Mutating an antibody Fv against the DinI-like protein Z3305/ECs2939

A surface that mixes carboxylates with aromatic rings poses a double problem: a binder must cover the hydrophobic groups while replacing the water it strips from the charges beside them. The site considered here, on DinI-like protein Z3305/ECs2939 from prophage CP-933V of Escherichia coli O157:H7, is such a surface. All structures were predicted, and each outcome came from comparing computed interfaces, not from measurement.

Target sequence: MRVEICIAKEKITKMPNGAVDALKEELTRRISKRYDDVEVIVKATSNDGLSVTRTADKDSAKTFVQETLKDTWESADEWFVR

Starting antibody: VH: EVQLLESGGGLVQPGGSLRLSCAASGFIVRRKTMSWVRQAPGKGLEWVSSINPLLTSGYYADSVKGRFTISRDNSKNTLYLQMNSLRAEDTAVYYCARLKFRGKRYDLTSYVWGQGTTVTVSS VL: QAVLTQPASLSASPGASASLTCTLRSGINVGSYYIYWYQQKPGSPPQYLLRYKSDSDKQQGSGVPSRFSGSKDASANAGILLISGLQSEDEADYYCMIYDNMIVVFGGGTKLTVL

Co-folded model of the target and the binder:
């Protein structure tokens, strides 16, 4: 499973050092509880976005990854310790 | 002991500026989602702004966007609200609060509120 | 249309139950949200009571008596705060709150009077 997370450029420049890498690690950890061979990629783009590929169950996987991203971002005080 | 203590409120004319401070003890502000919530005299609670550990900037209510800036000074363990272009409708008690969102952990720091600081915007 | 609607006031007798509602506007579904509840007494900051998403995903605040509980009425698109065995100290303002994408919305509050 390949997960591409697009973060708007203006948001990414406001993320502290190590935040992008920590987000990738935490998302990989959470998604790997349900899916095998998870690769998470974060890109700086014009707008926020999400893409899930290399899975047979794209619609269910995208829904799960969308909710997981939301939960991970909004609970950062529990896992981001930088 | 876990505490939030607001300061910097006062009387200011329309168009003026104030900076509110919220000194925290018993936890590290940089690692927490922190919020400002205000309450106008005789009115309900209104969320103003929050800052997330993953960002150096904040989220804002539409009513204050472009005029207010949330920030923190990690060396002083202090949250700030810079308020510019103040209007009469900004008159309120301003609370500093720890509003925990989706996380599953709960402890003494999860929903702590300060006592508030009063901002009066009047000619 | 307000995102969250609460009745402005509610009265109930000591020992009775009060059911405080928090109705979400059309276009959003109560089933998708944590509903947070806060109590505020005159001259004091709000205090967290509890949050409720489902029976398997809820949280009681520290020191909040078990007679305070959360639920939802899906047909009314509403969160509910139930206070059983009402006591005089339960007289307060009660606020519901939701969030989405780090944007927070409070309800207008309900003044509960215990007569």
């Amino acid at each position: 499973m390949r997960v591409e997370i697009c973060i708007a450029k203006e948001k990414i420049t406001k993320m502290p050092n190590g935040a992008v890498d920590a987000l990738k690690e935490e998302l990989t950890r959470r998604i790997s509880k349900r899916y095998d061979d998870v690769e998470v990629i974060v890109k700086a783009t014009s707008n926020d976005g999400l893409s899930v590929t290399r899975t047979a169950d794209k619609d269910s996987a995208k829904t799960f990854v969308q909710e997981t991203l939301k939960d991970t971002w909004e609970s950062a005080d529990e896992w981001f310790v930088r | 002991e876990v505490q939030l203590l607001e300061s910097g409120g006062g009387l200011v004319q329309p168009g003026g500026s104030l900076r509110l401070s919220c000194a925290a003890s018993g936890f590290i502000v940089r690692r927490k989602t922190m919020s400002w919530v205000r309450q106008a005299p005789g009115k309900g609670l209104e969320w103003v702004s929050s800052i997330n550990p993953l960002l150096t900037s904040g989220y804002y209510a539409d009513s204050v966007k472009g005029r207010f800036t949330i920030s923190r000074d990690n060396s002083k363990n202090t949250l700030y609200l810079q308020m510019n272009s103040l209007r009469a409708e900004d008159t309120a008690v301003y609370y500093c609060a720890r509003l925990k969102f989706r996380g599953k952990r709960y402890d003494l720091t999860s929903y702590v509120w300060g006592q508030g600081t009063t901002v009066t915007v009047s000619s | 249309q307000a995102v969250l609607t609460q009745p402005a006031s509610l009265s109930a007798s000591p020992g009775a139950s009060a059911s405080l509602t928090c109705t979400l506007r059309s276009g959003i579904n109560v089933g998708s949200y944590y509903i947070y509840w806060y109590q505020q007494k005159p001259g004091s900051p709000p205090q967290y009571l509890l949050r409720y998403k489902s029976d398997s995903d809820k949280q009681q605040g520290s020191g909040v008596p078990s007679r305070f509980s959360g639920s939802k009425d899906a047909s009314a698109n509403a969160g509910i705060l139930l206070i059983s065995g009402l006591q005089s100290e339960d007289e307060a303002d009660y606020y519901c709150m939701i969030y989405d994408n780090m944007i927070v919305v409070f309800g207008g509050g309900t003044k509960l009077t215990v007569l």

Numbering is sequential along each chain. Binder residues are marked VH or VL, and unmarked residues belong to the target. Initially, CDR-H2 lay against K14, W73, A76, W79 and F80, while CDR-H3 and CDR-L3 faced the acidic helical stretch from D71 to E78. Each mutant was built on and compared with the current lead, the best design up to that point.

VH R105->Y, in CDR-H3, left predicted binding unchanged. Tyrosine gave up arginine's side-chain hydrogen bond to the E78 backbone but kept the main-chain bond and packing with that residue, suggesting that the positive charge was dispensable.

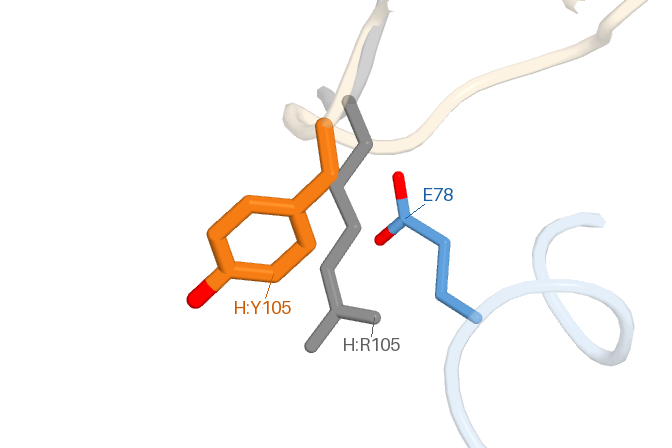
VH R105->Y beside target E78, with the old side chain gray, the new one orange and target residues blue. The close-ups each come from a single predicted structure, whose polar contacts are dashed; some don't hold up in repeat predictions, and the text doesn't count them.

VH L54->A, in CDR-H2, was predicted to be strongly deleterious. The leucine had nestled among W73, A76, W79 and F80, and without it the antibody could not be placed reliably. A methyl group was probably too small to cover this hydrophobic patch.

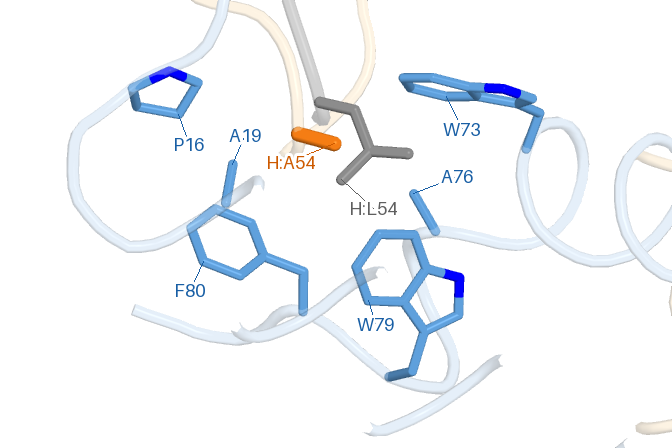
VH L54->A with target W73, A76, W79 and F80.

With VH K32->L/K100->P/R105->Y, predicted affinity was far lower, and no dependable complex emerged. VH K32 in CDR-H1 had only grazed D77, whereas VH K100 in CDR-H3 had formed salt bridges with D77 and E78. Proline may have distorted that loop, but its effect was not isolated.

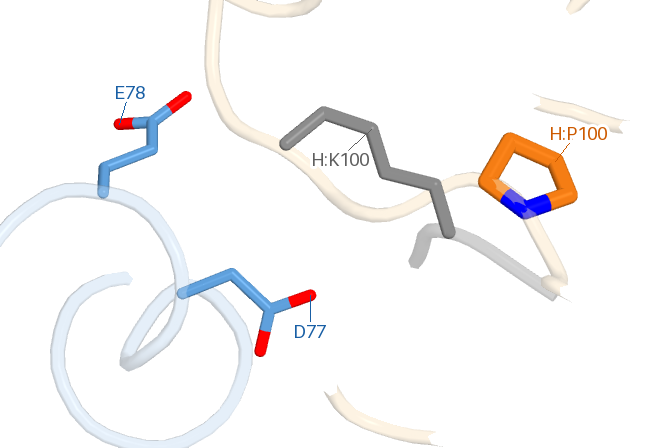
VH K100->P with target D77 and E78.

VH G103->Q, in CDR-H3, improved the modelled interface and became the current lead. Glycine had hardly reached the helix, while glutamine lay against S75, D77 and E78 and hydrogen-bonded to D77. This close polar fit apparently outweighed the loss of the VH K100 salt bridges.

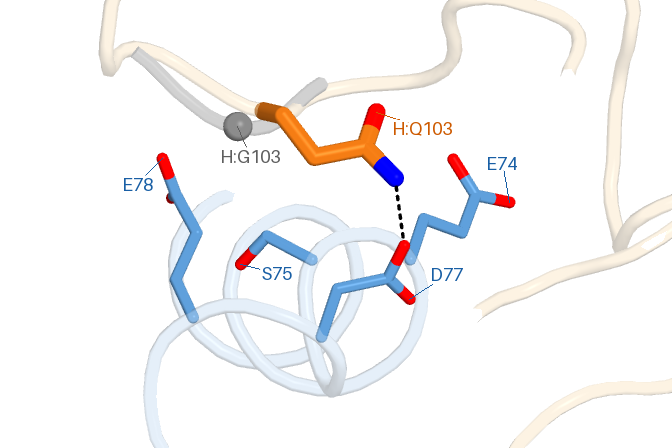
VH G103->Q with target E74, S75, D77 and E78.

VH T56->A/VL M102->Y weakened the modelled interaction. In CDR-H2, alanine kept the main-chain bond to K14 but lost threonine's side-chain bond and its packing against K14 and P16. The CDR-L3 tyrosine bonded to the backbone of W73 and E74, while VH N52 and VH L55 lost contacts with W73. Either mutation could have been responsible.

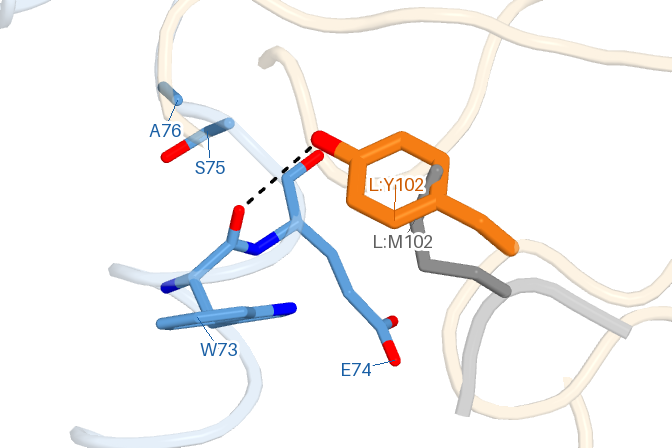
VL M102->Y with target W73, E74, S75 and A76.

VH K104->R, in CDR-H3, was predicted to be neutral. Arginine retained the main-chain bond to E78 and added a salt bridge with D71, but VH R98 lost its bridge to D77, perhaps cancelling the gain.

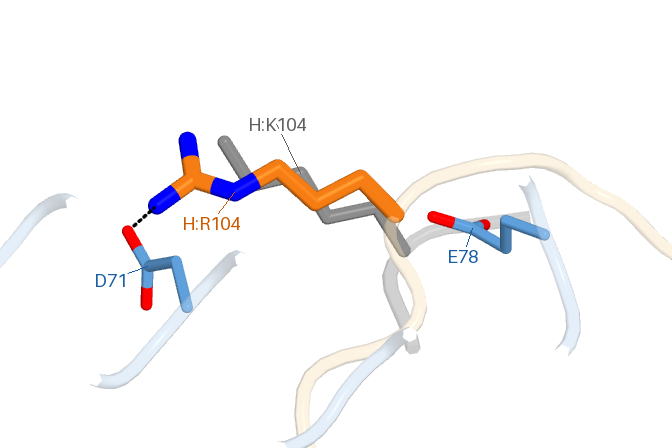
VH K104->R with target D71 and E78.

After VH L54->M/R105->M, predicted binding was essentially unchanged. VH M54 covered the same patch as leucine and also reached A19, so a flexible aliphatic chain seemed an adequate substitute. VH M105 preserved the main-chain bond and packing with E78.

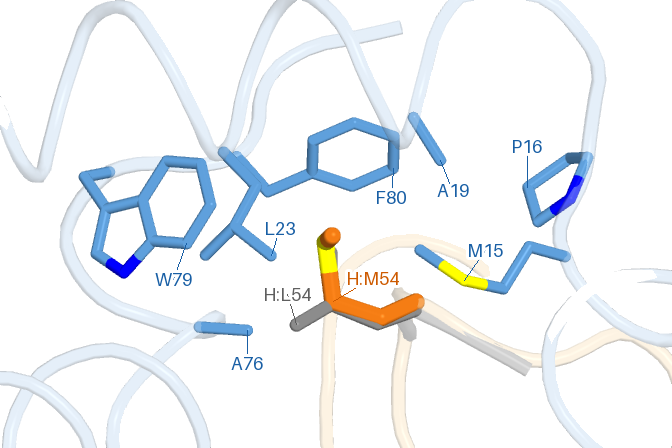
VH L54->M with target A19, A76, W79 and F80.

VH L55->G/Y59->W/R105->K made the modelled interface deteriorate sharply, and the antibody adopted a different orientation. In CDR-H2, glycine lost leucine's packing against K14 and W73, and tryptophan settled on P16 and F80 where tyrosine had hydrogen-bonded to W73. VH K105 made no lasting contact. Disruption around W73 was a plausible cause.

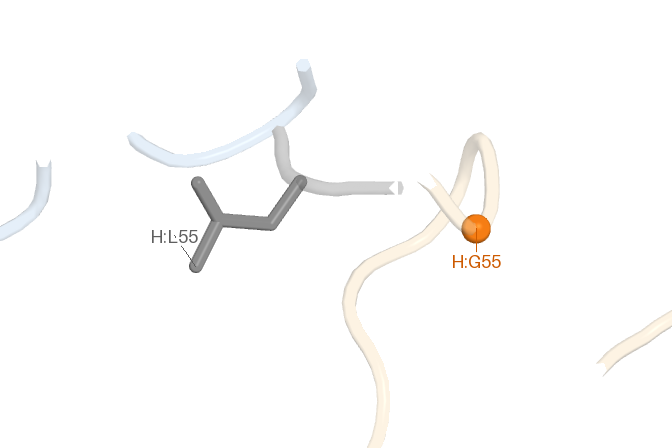
VH L55->G, with the old binder superimposed on the new pose.

For VH R30->E/VL M102->Y, predicted affinity was lower. The CDR-H1 arginine had hydrogen-bonded to the backbone of the target's terminal R82, which glutamate scarcely reached. Tyrosine exchanged methionine's E74 contacts for packing against W73, and VH Y59 lost its bond to W73. This tyrosine had now appeared in two setbacks, though never alone.

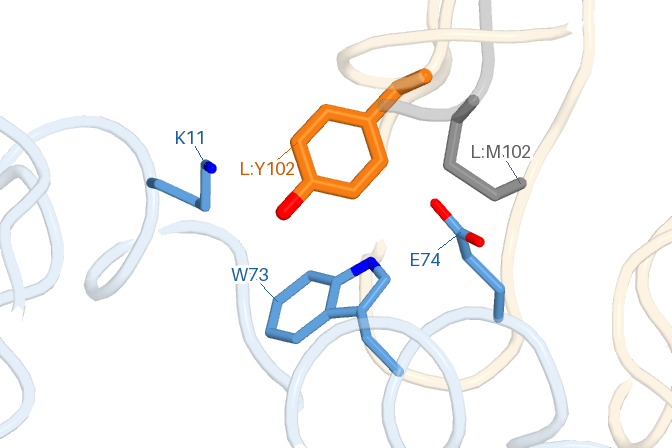
VL M102->Y with target K11, W73 and E74.

VH L55->Y/F101->L/Q103->G left the modelled interaction about as strong as before. Tyrosine kept the K14 and W73 packing and added K11, while VH position 101 in CDR-H3 contributed little contact either way. Glycine surrendered glutamine's hold on the helix, possibly offset by the tyrosine and a new bond from VH S57 to K14.

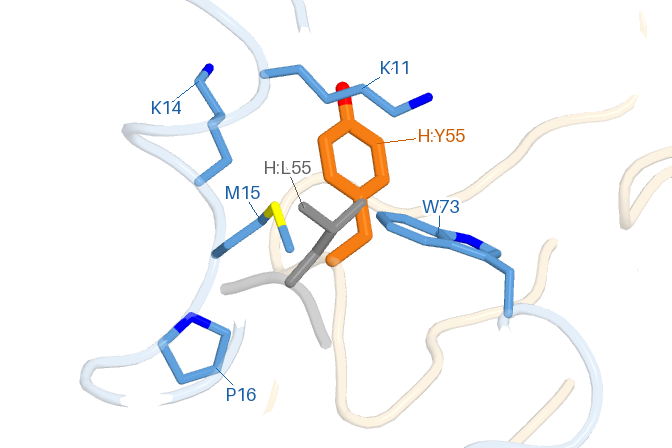
VH L55->Y with target K11, K14 and W73.

VH N52->I/K104->R was predicted to be beneficial, and both mutations entered the current lead. In CDR-H2, isoleucine replaced a hydrogen bond to the W73 backbone with nonpolar packing against that residue. Arginine simply kept the main-chain bond to E78. Since it had been neutral alone, isoleucine was the likelier source of the gain.

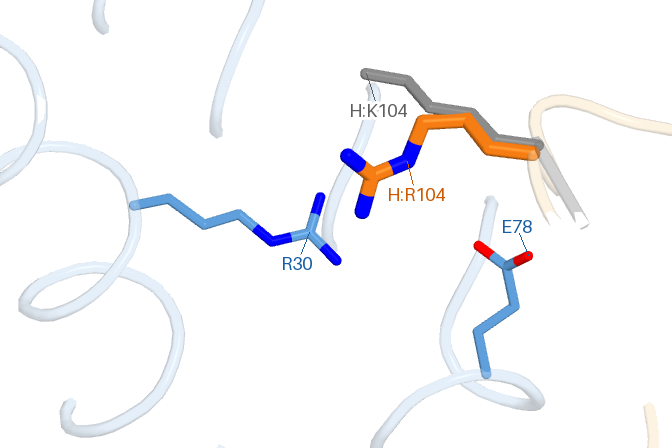
VH K104->R with target R30 and E78.

With VH P53->M/VH S57->Y/VL D100->W, predicted binding was greatly reduced, and the antibody shifted. In CDR-H2, methionine lost proline's seat on A76 and D77, and tyrosine met K11, D48 and W73 instead of K14. VL position 100 in CDR-L3 stayed marginal to K70. VH L54 came away from W73 and W79, which probably contributed.

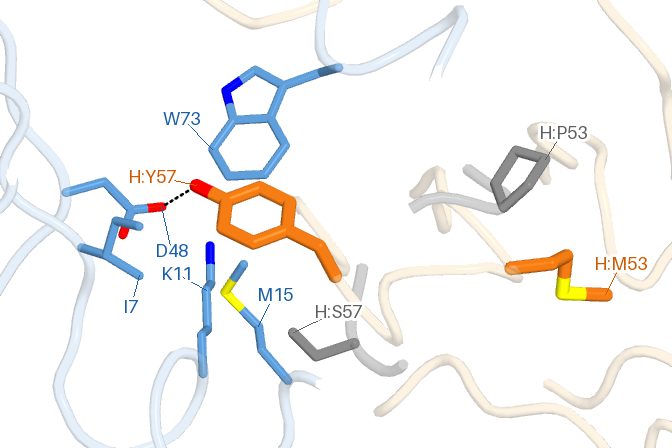
VH P53->M/S57->Y with target K11, D48 and W73, the old binder superimposed on the new pose.

VH P53->Y/R104->Y made the modelled interaction much weaker, leaving no trustworthy arrangement to inspect. Proline had rested on A76 and D77, and arginine's main chain had bonded to E78. Both mutants lacking this proline fared badly, so its compact ring may have helped shape CDR-H2, although neither tested it alone.

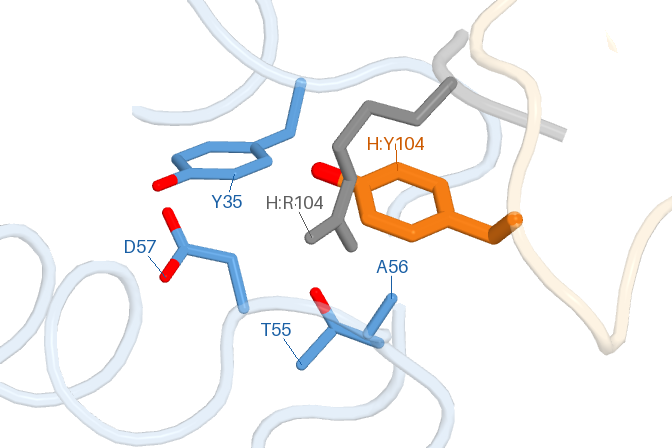
VH R104->Y with target Y35, T55, A56 and D57, the old binder superimposed on the new pose.

VL Y99->T/I103->R/V104->A, all in CDR-L3, gave slightly higher predicted affinity and became the current lead. Threonine kept a hydrogen bond to E74 without tyrosine's packing, and the other two positions had no persistent target contact. Elsewhere, VH T33 gained a bond to D77, VH R102 a main-chain bond to E74, and VL K53 a salt bridge with E67, suggesting an indirect benefit.

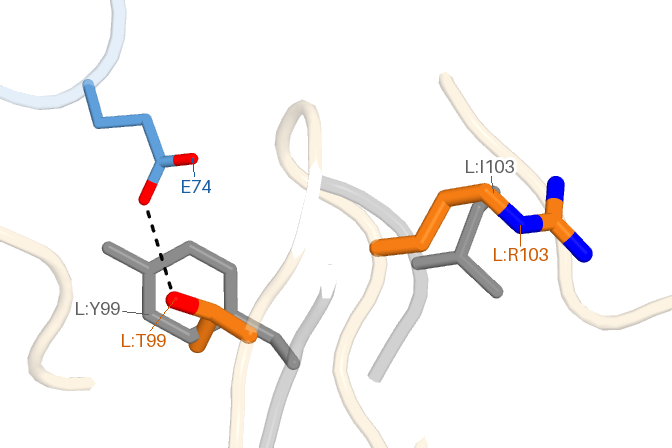
VL Y99->T/I103->R with target E74.

VH S57->G/Q103->G/R104->K reduced predicted binding. Each mutation removed something: serine's packing against K14, glutamine's packing and D77 hydrogen bond, and a salt bridge that arginine had by now formed with D71. The losses may have added up, despite a restored bridge from VH K100 to D77.

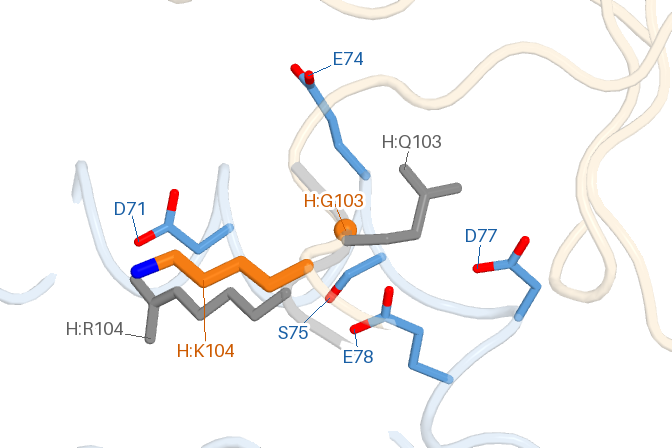
VH Q103->G/R104->K with target D71, S75, D77 and E78.

With VH K32->L/Q103->Y, the modelled interface deteriorated greatly. Leucine, like lysine, only brushed D77. Tyrosine made little contact where glutamine had fitted closely, and VH T33 and VH R102 lost main-chain bonds to D77 and E74. The ring may have been too bulky, but VH K32->L had also featured in an earlier large loss.

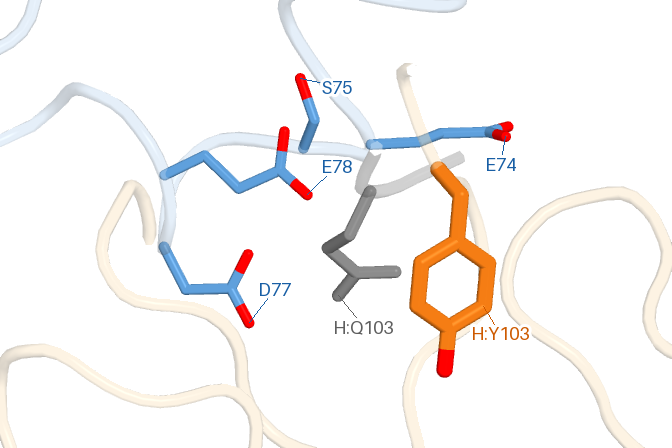
VH Q103->Y with target E74, S75, D77 and E78.

VH Q103->G/VH R105->S/VL T99->S was predicted to be neutral. VH S105 kept the main-chain bond and packing with E78, and VL S99 still bonded to E74. Glycine again gave up glutamine's interactions, and the contacts did not explain why this cost so little.

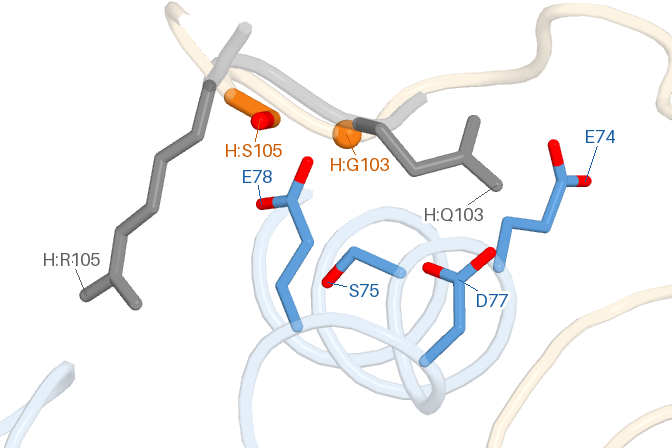
VH Q103->G/R105->S with target E74, S75, D77 and E78.

VH L54->Y gave far lower predicted affinity, and the complex could not be modelled with confidence. Given the earlier alanine and methionine results, the patch formed by W73, A76, W79 and F80 seemed to suit a medium-sized aliphatic chain better than a rigid ring with a polar tip.

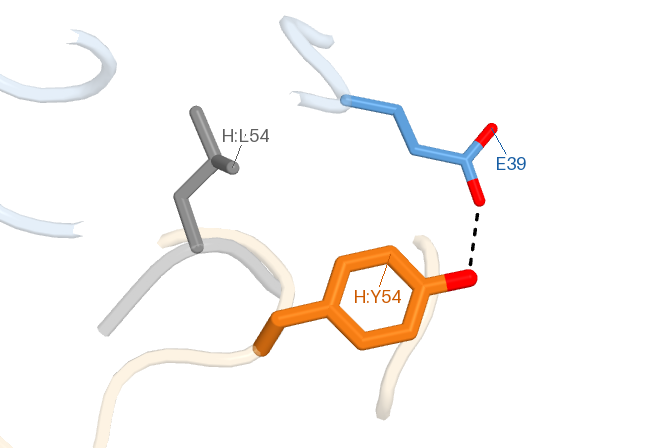
VH L54->Y with target E39, the old binder superimposed on the new pose.

VH T33->R/Q103->N was predicted to be highly deleterious. In CDR-H1, arginine kept the main-chain bond to D77 but traded threonine's side-chain bond there for one to the E74 backbone. The shorter asparagine bonded to D77 and E78 yet lost packing against S75 and D77. VH I52 and VH L55 also left W73, so the new polar contacts may have come at the expense of hydrophobic fit.

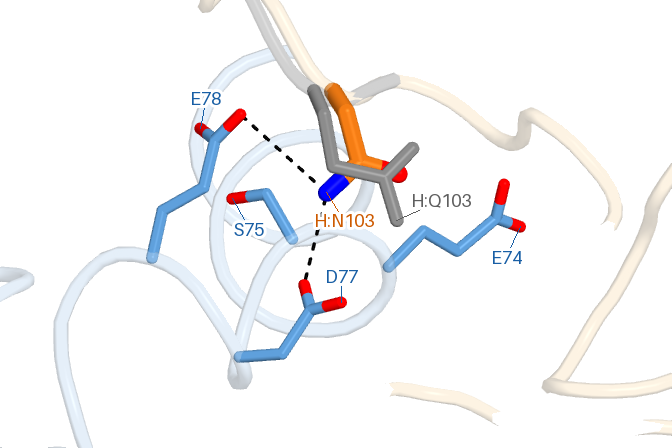
VH Q103->N with target E74, S75, D77 and E78.

The best design overall carried VH N52->I/G103->Q/K104->R and VL Y99->T/I103->R/V104->A. Its interface was modelled with confidence, and predicted binding was greatly improved over the start.

Final antibody: VH: EVQLLESGGGLVQPGGSLRLSCAASGFIVRRKTMSWVRQAPGKGLEWVSSIIPLLTSGYYADSVKGRFTISRDNSKNTLYLQMNSLRAEDTAVYYCARLKFRQRRYDLTSYVWGQGTTVTVSS VL: QAVLTQPASLSASPGASASLTCTLRSGINVGSYYIYWYQQKPGSPPQYLLRYKSDSDKQQGSGVPSRFSGSKDASANAGILLISGLQSEDEADYYCMITDNMRAVFGGGTKLTVL

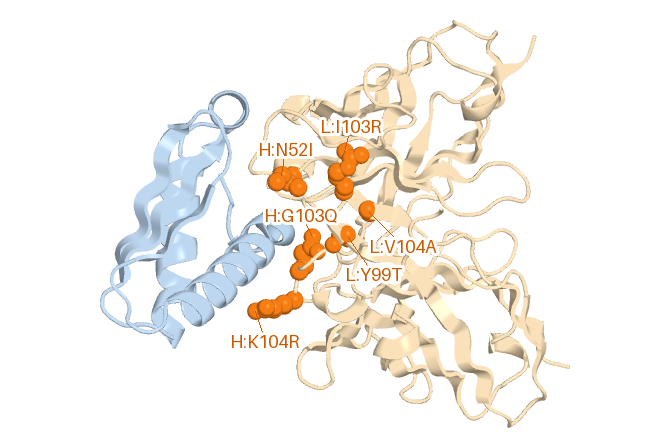
The whole final complex, with the target pale blue, the binder pale orange and side chains that differ from the start as orange spheres.

On the aromatic side of the site, the predictions favored a snug, nonpolar CDR-H2: isoleucine at VH 52 against W73, proline at VH 53, leucine or methionine at VH 54, and a sizeable side chain at VH 55. Hydroxyls on VH T56 and VH Y59 edged this patch with hydrogen bonds to K14 and W73.

Along the acidic helix, they favored glutamine at VH 103 and threonine at VH 33 as partners for D77, and a hydroxyl at VL 99 for E74. Arginines at VH 98, 102 and 104 supplied salt bridges, while VH 105 bonded through its main chain and tolerated varied side chains. The clearest things to avoid were a tiny or aromatic residue at VH 54. With less certainty, the predictions also argued against bulk at VH 33, 53 and 103, tyrosine at VL 102, and combinations that pulled CDR-H2 away from W73.